How does a small protein grip a surface where oily side chains lie among charges and amides? Covering a hydrophobic group releases water at a profit, but burying a polar one is costly unless it gets a new partner. A nanobody faces this problem on a largely helical site of our target, an RTX toxin-activating lysine-acyltransferase from Alphaproteobacteria. Every structure and every effect on binding here comes from a prediction model's assessment, not from measurement.

The target reads: MKQEQANWDDLKTQTFASALGQAVWLMTVSKEHRNQKIQIIEEVVTPAILFQQFKLYFKRKQPIAFLSWAAVSDEVKVRFESGDRQLSAQDWRSGKNIIVIECVSPFTEKSAIVNQFLSRL

The starting nanobody reads: EVQLVESGGGLVKPGGSLRLSCAASGFTDFIWEMDWFRQAPGKEREFVSAISYFGRTYYADSVKGRFTISRDNAKNSLYLQMNSLRAEDTAVYYCVTLVLKGLRLHDYWGQGTLVTVSS

The predicted pose of the binder on its target:
Amino acid sequence: MKQEQANWDDLKTQTFASALGQAVWLMTVSKEHRNQKIQIIEEVVTPAILFQQFKLYFKRKQPIAFLSWAAVSDEVKVRFESGDRQLSAQDWRSGKNIIVIECVSPFTEKSAIVNQFLSRL
Amino acid sequence: EVQLVESGGGLVKPGGSLRLSCAASGFTDFIWEMDWFRQAPGKEREFVSAISYFGRTYYADSVKGRFTISRDNAKNSLYLQMNSLRAEDTAVYYCVTLVLKGLRLHDYWGQGTLVTVSS
């Protein structure tokens, strides 16, 4: 006997999948991101969503930007700012310094999104 | 039942080398990342190195250029080659596995292996 299952878990799964899908879609329409290797999603998107350290920006209910951020140690911050932008999963929550990991903003100046995010901390 | 077993610790003189191993067994979920942490007596644990499932490696500044992390995905084994060892590297070294379970990352820690760097 086969039962068709519909339950509240679909909402939680959609929330993760919805956030991931919107970030990926923004990357595909971004000149900066569209030609990067798919592995960048694992580096700057997926950890952010799993840790709830991201923000989606909307205009008329359409996603227009995705921003990921980390709370890092002084050592990790210095390393990131020197150009070594690779973070392990542990680095994402290694301290109290807030840094922007990635900003996907194909429709609005990246600096405007980043500045707005940082001003509201 | 998940298990992480470290081995390869011991006593070594400054400037020497050691190779740590970690055997991971019983994991049925996706292993996102494997790490080495260490804890010296009286200090907080500190990050040493990490390797992602896809082979990307990460190092604390204090060990960069001296330590090399690697893994064998087929055996679920993690390694740390430690060269040019210093007295400050003395610590218990822990194998840590981050597992993706239920859309959340969960840490599993080994029992640790002692490394002593002393004249």
């Amino acid at each position: 006997m086969k039962q068709e299952q519909a339950n509240w878990d679909d909402l939680k799964t959609q929330t993760f999948a919805s956030a991931l899908g919107q970030a990926v879609w923004l990357m595909t329409v971004s000149k900066e991101h569209r030609n990067q290797k798919i592995q960048i999603i694992e580096e700057v998107v997926t950890p952010a969503i799993l840790f709830q350290q991201f923000k989606l920006y909307f205009k008329r209910k359409q996603p227009i930007a995705f921003l990921s951020w980390a709370a890092v140690s002084d050592e990790v911050k210095v390393r990131f700012e020197s150009g070594d932008r690779q973070l392990s999963a542990q680095d994402w929550r290694s301290g109290k310094n807030i840094i922007v990991i990635e900003c996907v903003s194909p429709f609005t100046e990246k600096s405007a999104i980043v500045n707005q995010f940082l001003s509201r901390l | 039942e998940v298990q992480l077993v470290e081995s390869g610790g011991g006593l070594v003189k400054p400037g020497g080398s050691l190779r740590l191993s970690c055997a991971a067994s019983g994991f049925t979920d996706f292993i996102w990342e494997m790490d080495w942490f260490r804890q010296a007596p009286g200090k907080e644990r500190e990050f040493v190195s990490a390797i992602s499932y896809f082979g990307r490696t990460y190092y604390a500044d204090s060990v960069k250029g001296r330590f090399t992390i690697s893994r064998d995905n087929a055996k679920n084994s993690l390694y740390l080659q430690m060269n040019s060892l210093r007295a400050e590297d003395t610590a218990v070294y822990y194998c840590v596995t981050l597992v993706l379970k239920g859309l959340r990352l969960h840490d599993y820690w080994g029992q640790g292996t002692l490394v002593t760097v002393s004249s």

Numbering runs sequentially along each chain, with no antibody scheme. Each candidate is built on and compared with the best design so far, which we call the template, and mutations are always in the binder.

Take D35E+R56K. In CDR1, Asp35 hydrogen-bonds to target Gln90, while Arg56 of CDR2 forms a salt bridge with target Glu43 and a hydrogen bond with target Gln86. Does predicted binding drop? Yes, steeply, and the candidate has no reliable bound position. Both charges are preserved, so altered reach or hydrogen-bond geometry may be responsible, though we cannot say at which position.

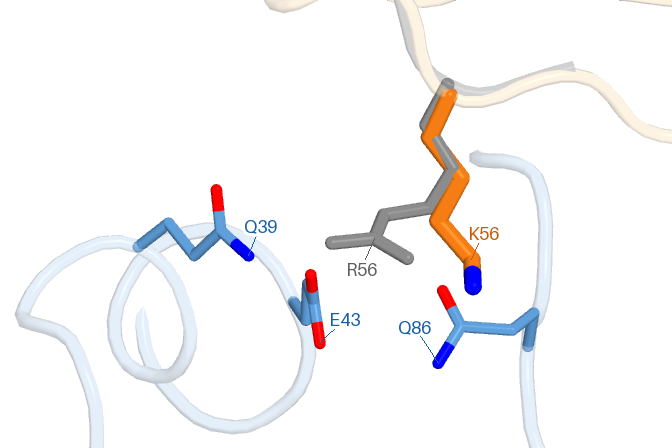
R56K laid onto the template's pose near target Gln39, Glu43 and Gln86, with the old side chain gray, the new one orange and target residues blue. Each close-up shows one of several predicted models, with close polar atoms joined by dashes; the text goes by what most predictions agree on, which may be fewer bonds.

In CDR3, Leu100 rests against target Leu50, and Leu103 against target Phe16. Would L100F+L103D help or hurt? It is predicted to help greatly, and this candidate becomes the template. Binder Phe100 touches both of those target residues, while Asp103 stays against target Phe16 and hydrogen-bonds to its backbone. Broader hydrophobic cover and a polar anchor plausibly outweigh a few contacts lost elsewhere, including a salt bridge from binder Lys64 to target Asp84. The credit belongs to the pair.

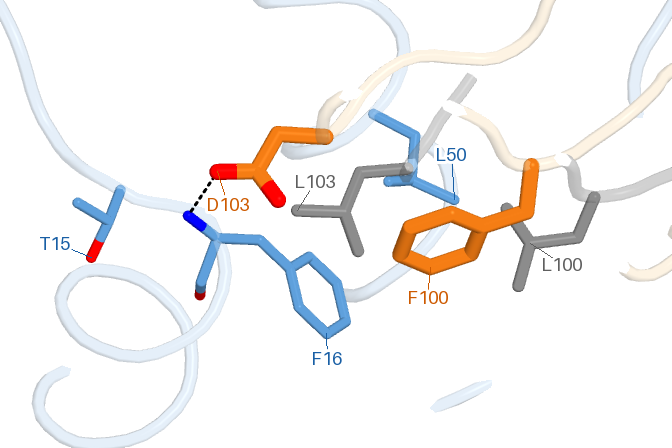
L100F+L103D beside target Thr15, Phe16 and Leu50.

Asp107, also in CDR3, forms a salt bridge with target Arg93. Tell me, does D107H compromise binding? Yes, severely, by the prediction. No dependable pose emerges, but a mostly neutral histidine is probably a poor substitute for a carboxylate facing arginine.

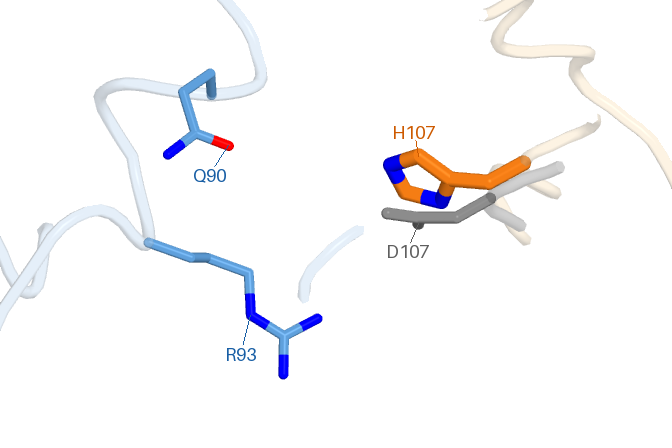
D107H with target Gln90 and Arg93.

Binder Arg104 lies against target Gln52. Judge R104S: does binding fall? Yes, the computed fall is large. Serine only grazes target Leu50, and other contacts disappear, including the salt bridge from binder Asp107 to target Arg93. The long arginine may help seat the whole loop.

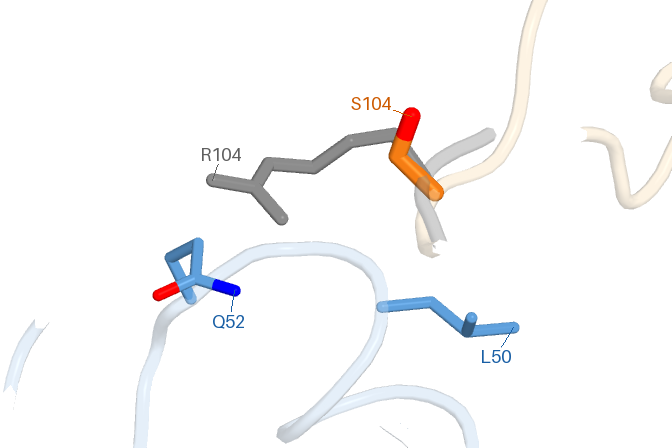
R104S with target Leu50 and Gln52.

Next door, binder Leu105 nestles against target Leu50 and Phe51. Would L105W strengthen or weaken the interaction? The model says it weakens it greatly, and cannot place the binder with confidence. Tryptophan is hydrophobic too, but its rigid double ring is likely too bulky for this spot.

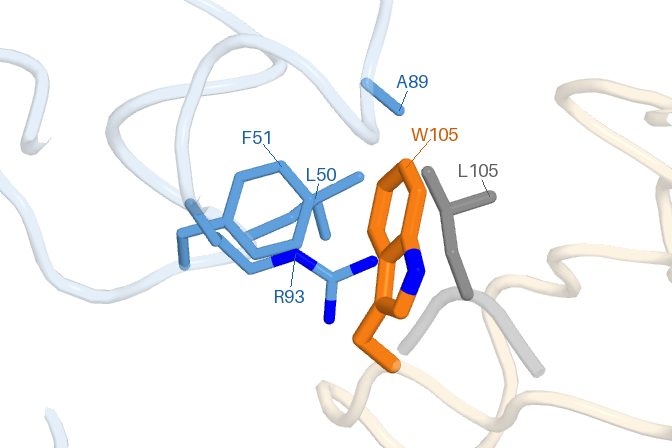
L105W among target Leu50, Phe51, Ala89 and Arg93.

Glu33 of CDR1 touches target Ser88 and Ala89 and hydrogen-bonds to the target backbone at Ala89 and Gln90. Binder Asp103 holds the backbone of target Phe16. Does E33Y+D103S compromise binding? Yes, predicted binding suffers badly, with no trustworthy pose. Removing both carboxylates presumably costs those backbone bonds, although this candidate cannot divide the blame.

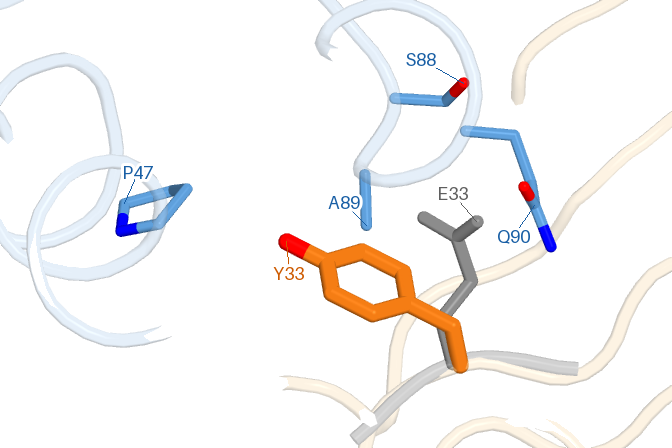
E33Y laid onto the template's pose near target Pro47, Ser88, Ala89 and Gln90.

Trp32 of CDR1 leans on target Glu42, Thr46 and Leu50. Consider W32F: does predicted binding drop? No, it climbs, and Phe32 joins the template. The smaller ring keeps target Glu42 and Thr46 and trades Leu50 for Ala89, which binder Leu98 now reaches as well. Perhaps trimming the ring lets the surfaces settle together more closely.

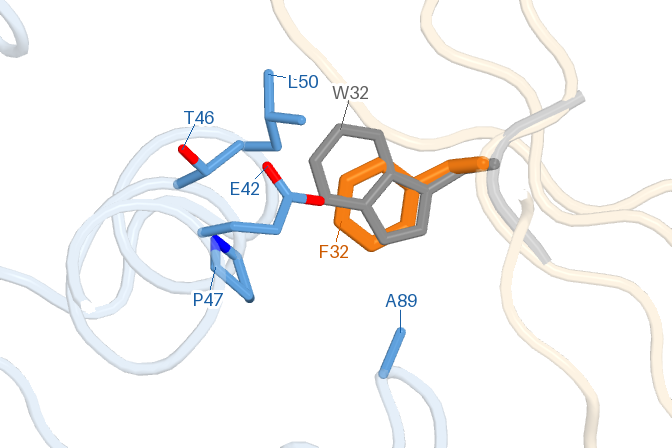
W32F among target Glu42, Thr46, Pro47, Leu50 and Ala89.

Return to binder Glu33, bonded to the backbone of target Ala89 and Gln90. Would E33H alone help or hurt? It hurts a great deal in the model, which finds no convincing arrangement. Backbone NH groups pair well with a carboxylate, and a histidine ring probably cannot reproduce that pairing.

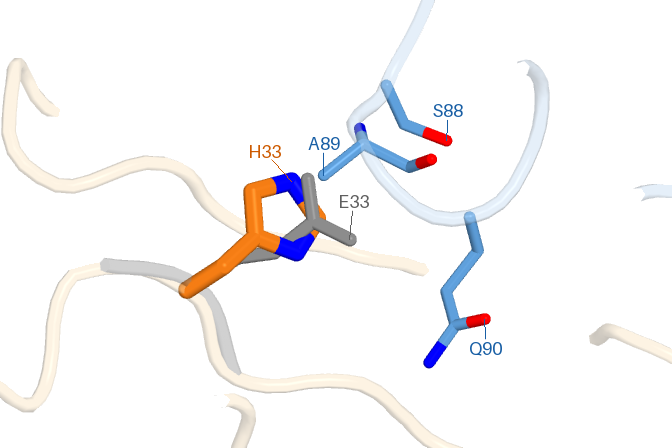
E33H laid onto the template's pose near target Ser88, Ala89 and Gln90.

Binder Phe32 now contacts target Glu42, Thr46 and Ala89. Tell me whether F32T undermines binding. It does: the predicted loss is large and the pose uncertain. Threonine likely falls short of a surface that either aromatic side chain can span, so smaller is better only up to a point.

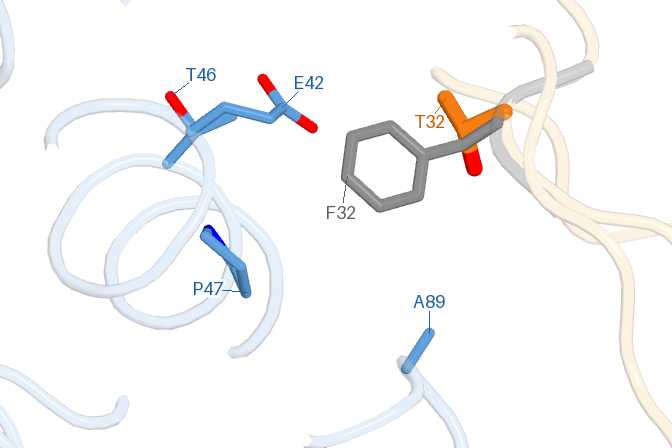
F32T with target Glu42, Thr46, Pro47 and Ala89.

D107N keeps the shape of the binder aspartate that pairs with target Arg93, but makes it an amide. Does binding decline? Yes, the computed decline is sharp. Asn107 hydrogen-bonds to target Gln90 and the salt bridge is gone, which suggests, as histidine does, that the negative charge matters here.

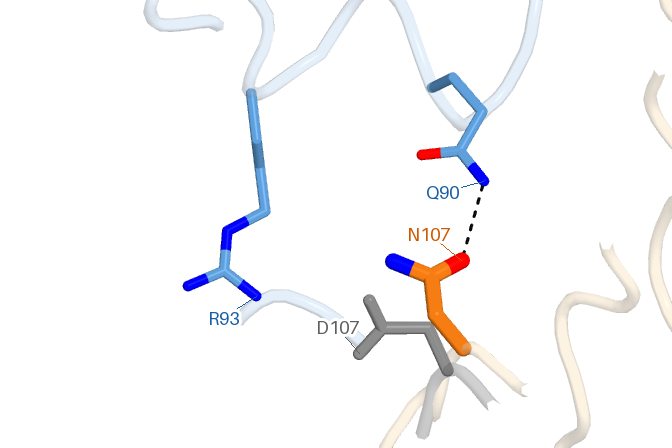
D107N with target Gln90 and Arg93.

E33D shortens by one carbon the binder acid that meets the backbone of target Ala89 and Gln90. Would that help or hurt? It is predicted to hurt badly, leaving no well-defined pose. Charge alone seems insufficient, probably because the carboxylate needs glutamate's length to reach the backbone.

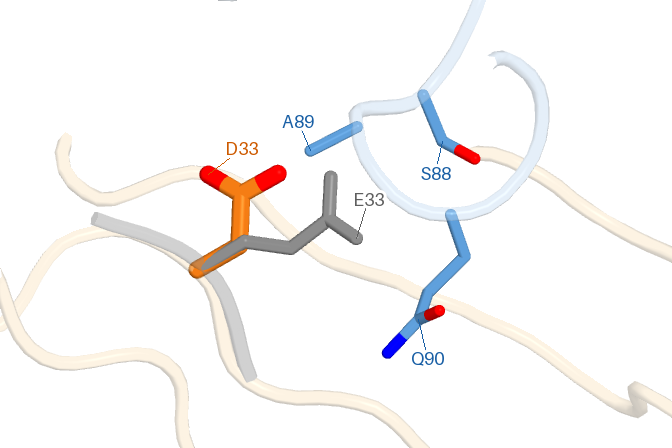
E33D laid onto the template's pose near target Ser88, Ala89 and Gln90.

Tyr58 of CDR2 lies along the target loop formed by Gln86, Leu87 and Ser88. Does Y58H compromise binding? No, predicted binding is intact, though no better, so the template keeps tyrosine. Histidine covers the same residues and adds a hydrogen bond to the backbone of target Ser88. Either flat ring appears to serve, and an extra hydrogen bond need not bring a net gain.

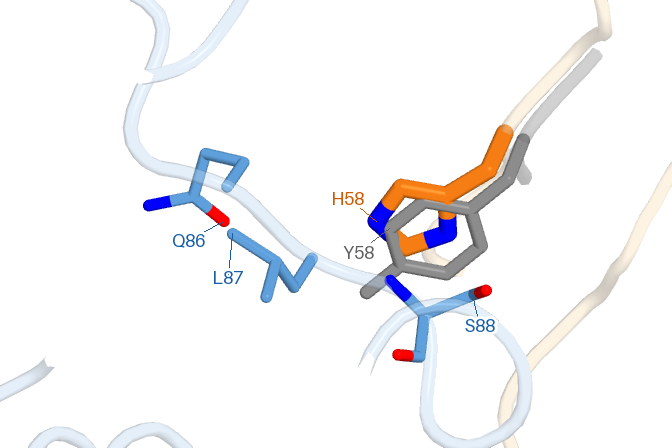
Y58H along target Gln86, Leu87 and Ser88.

Binder Asp35 touches target Gln90 and hydrogen-bonds to it. Judge D35S: does binding drop? No, it holds steady in the prediction, and the template is unchanged. Serine scarcely reaches the glutamine, so that bond looks dispensable. It may only repay the cost of stripping water from the aspartate.

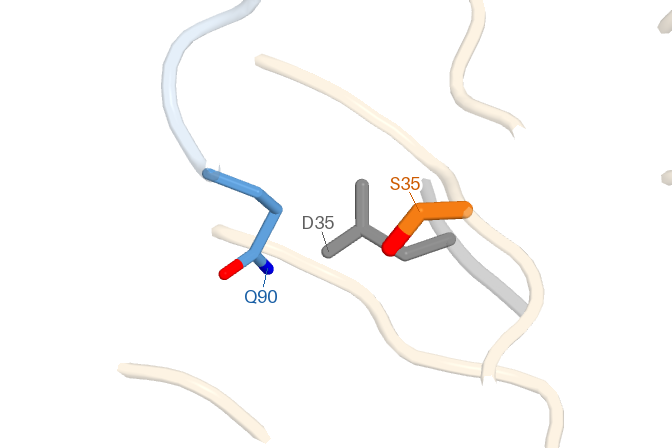
D35S beside target Gln90.

Phe54 of CDR2 has no consistent partner on the target. Would F54T help or hurt? Neither, really, as computed, and it is not carried forward. Threonine finds no lasting partner either, which probably explains the indifference. Elsewhere, binder Tyr53 picks up target Glu42 while binder Leu98 lets go of target Ala89.

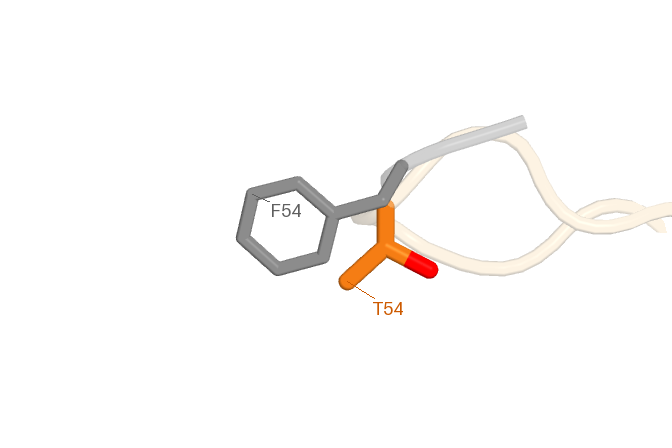
F54T, with no target residue close enough to draw.

Back at the target's Gln86 to Ser88 loop, where binder Tyr58 lies, tell me if Y58S compromises binding. Yes, the expected damage is large. Serine merely brushes target Arg79, Ser88 and Asp91. Set beside histidine, this suggests that the loop needs a ring's broad surface, which a small hydroxyl side chain cannot supply.

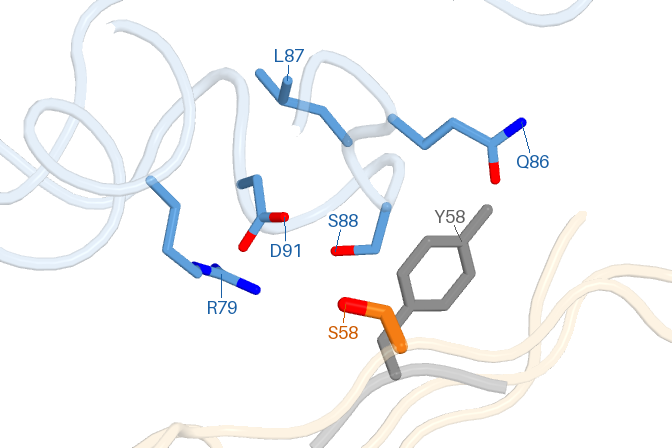
Y58S with target Arg79, Gln86, Leu87, Ser88 and Asp91.

Y58S+D107E makes that same change at the loop and also lengthens the binder acid paired with target Arg93. Does predicted binding fall against the template? Yes, a long way. Binder Glu107 keeps the salt bridge and adds a hydrogen bond to target Gln90, while binder Arg56 switches from target Glu43 to Glu42. Binder Ser58 again makes only glancing contact, so the missing ring could account for the loss, and D107E alone remains untested.

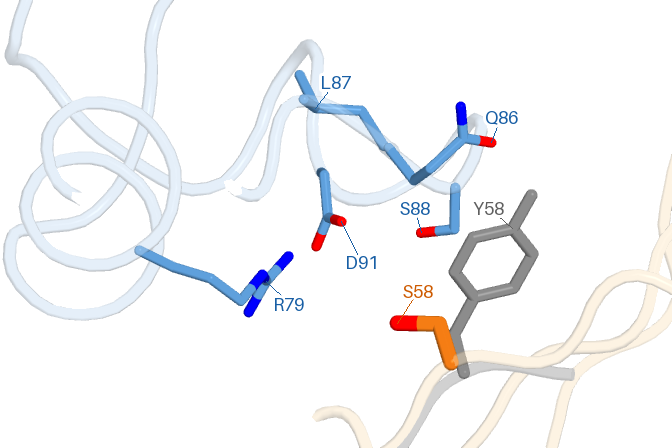
Y58S, from Y58S+D107E, with target Arg79, Gln86, Leu87, Ser88 and Asp91.

E33R reverses the charge that the binder presents to the backbone of target Ala89 and Gln90. Would it aid or harm the interaction? The predicted harm is severe, and no credible pose remains. Arginine donates hydrogen bonds where the target appears to need an acceptor, and it is longer besides.

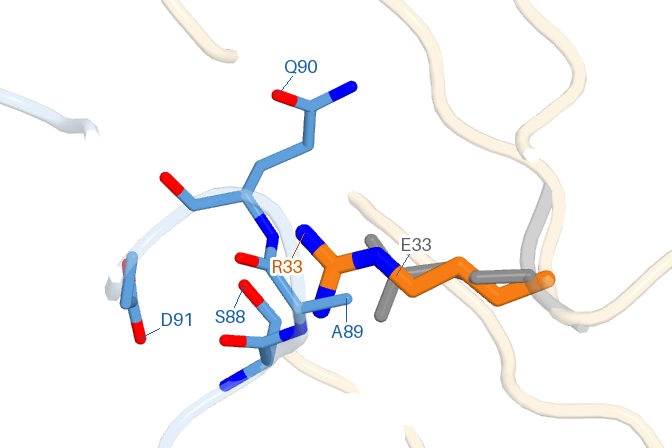
E33R laid onto the template's pose near target Ser88, Ala89, Gln90 and Asp91.

R104Q puts a fairly long, neutral side chain where binder Arg104 meets target Gln52. Is binding compromised? Yes, it is predicted to weaken, though less drastically than with serine. Glutamine just skims target Leu50 and Gln52, and binder Leu98 loses target Ala89. Length may recover part of arginine's contribution, but these contacts do not tell us whether charge matters too.

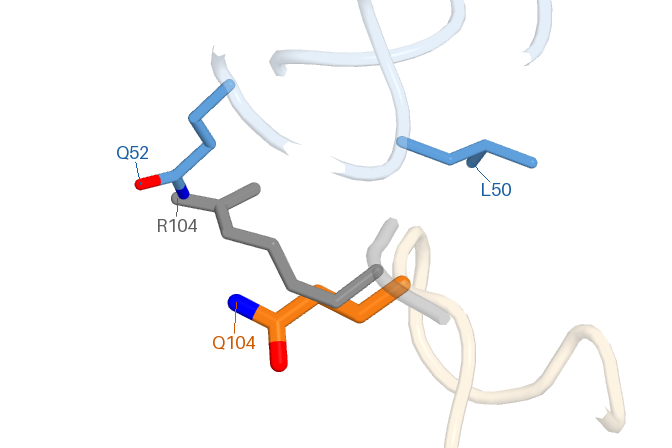
R104Q with target Leu50 and Gln52.

Binder Phe100 spans target Phe16 and Leu50, and binder Asp103 bonds to the backbone of that same Phe16. Judge F100V+D103L: does binding drop? Yes, the modelled drop is large. Of the two target residues, valine reaches only Leu50, while the new leucine touches Phe16 without a hydrogen bond. A looser hold around target Phe16 is the likely cause, though again the two positions change together.

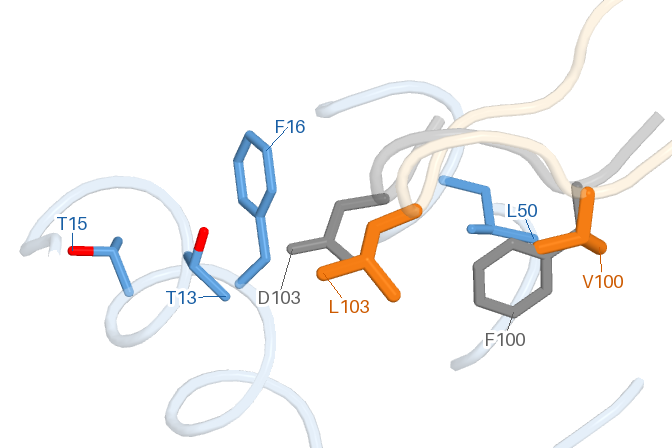
F100V+D103L near target Thr13, Thr15, Phe16 and Leu50.

The best design of the series therefore carries W32F+L100F+L103D. It is predicted to bind far better than the start, with a confidently modelled interface.

Its sequence is: EVQLVESGGGLVKPGGSLRLSCAASGFTDFIFEMDWFRQAPGKEREFVSAISYFGRTYYADSVKGRFTISRDNAKNSLYLQMNSLRAEDTAVYYCVTLVFKGDRLHDYWGQGTLVTVSS

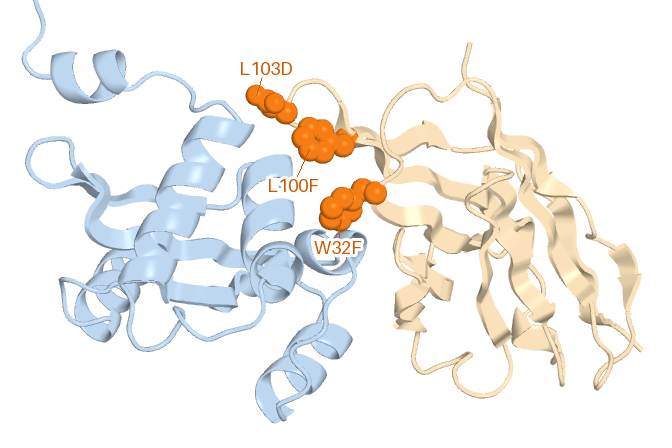
The whole final complex, with the target pale blue, the binder pale orange and the W32F+L100F+L103D side chains as orange spheres.

So what does this target want from a binder? The predictions favor well-placed acids: Glu33, at its full length, against the backbone of target Ala89 and Gln90, and Asp107 opposite target Arg93. Over the target's hydrophobic Phe16, Leu50 and Phe51, they favor binder Phe100 together with backbone-bonding Asp103, and a moderately sized Leu105, with Arg104 alongside on target Gln52. They also favor rings at binder position 32, where phenylalanine beats tryptophan, and at 58, where tyrosine and histidine do about equally well.

Binder positions 35 and 54 tolerate serine and threonine respectively. What the predictions disfavor is shortening or replacing the acid at 33, neutralizing 107, putting small polar residues at 32 or 58, shortening 104, or fitting tryptophan into 105. Even mutations that keep the charge, such as E33D or the pair D35E+R56K, can be expected to cost a great deal here.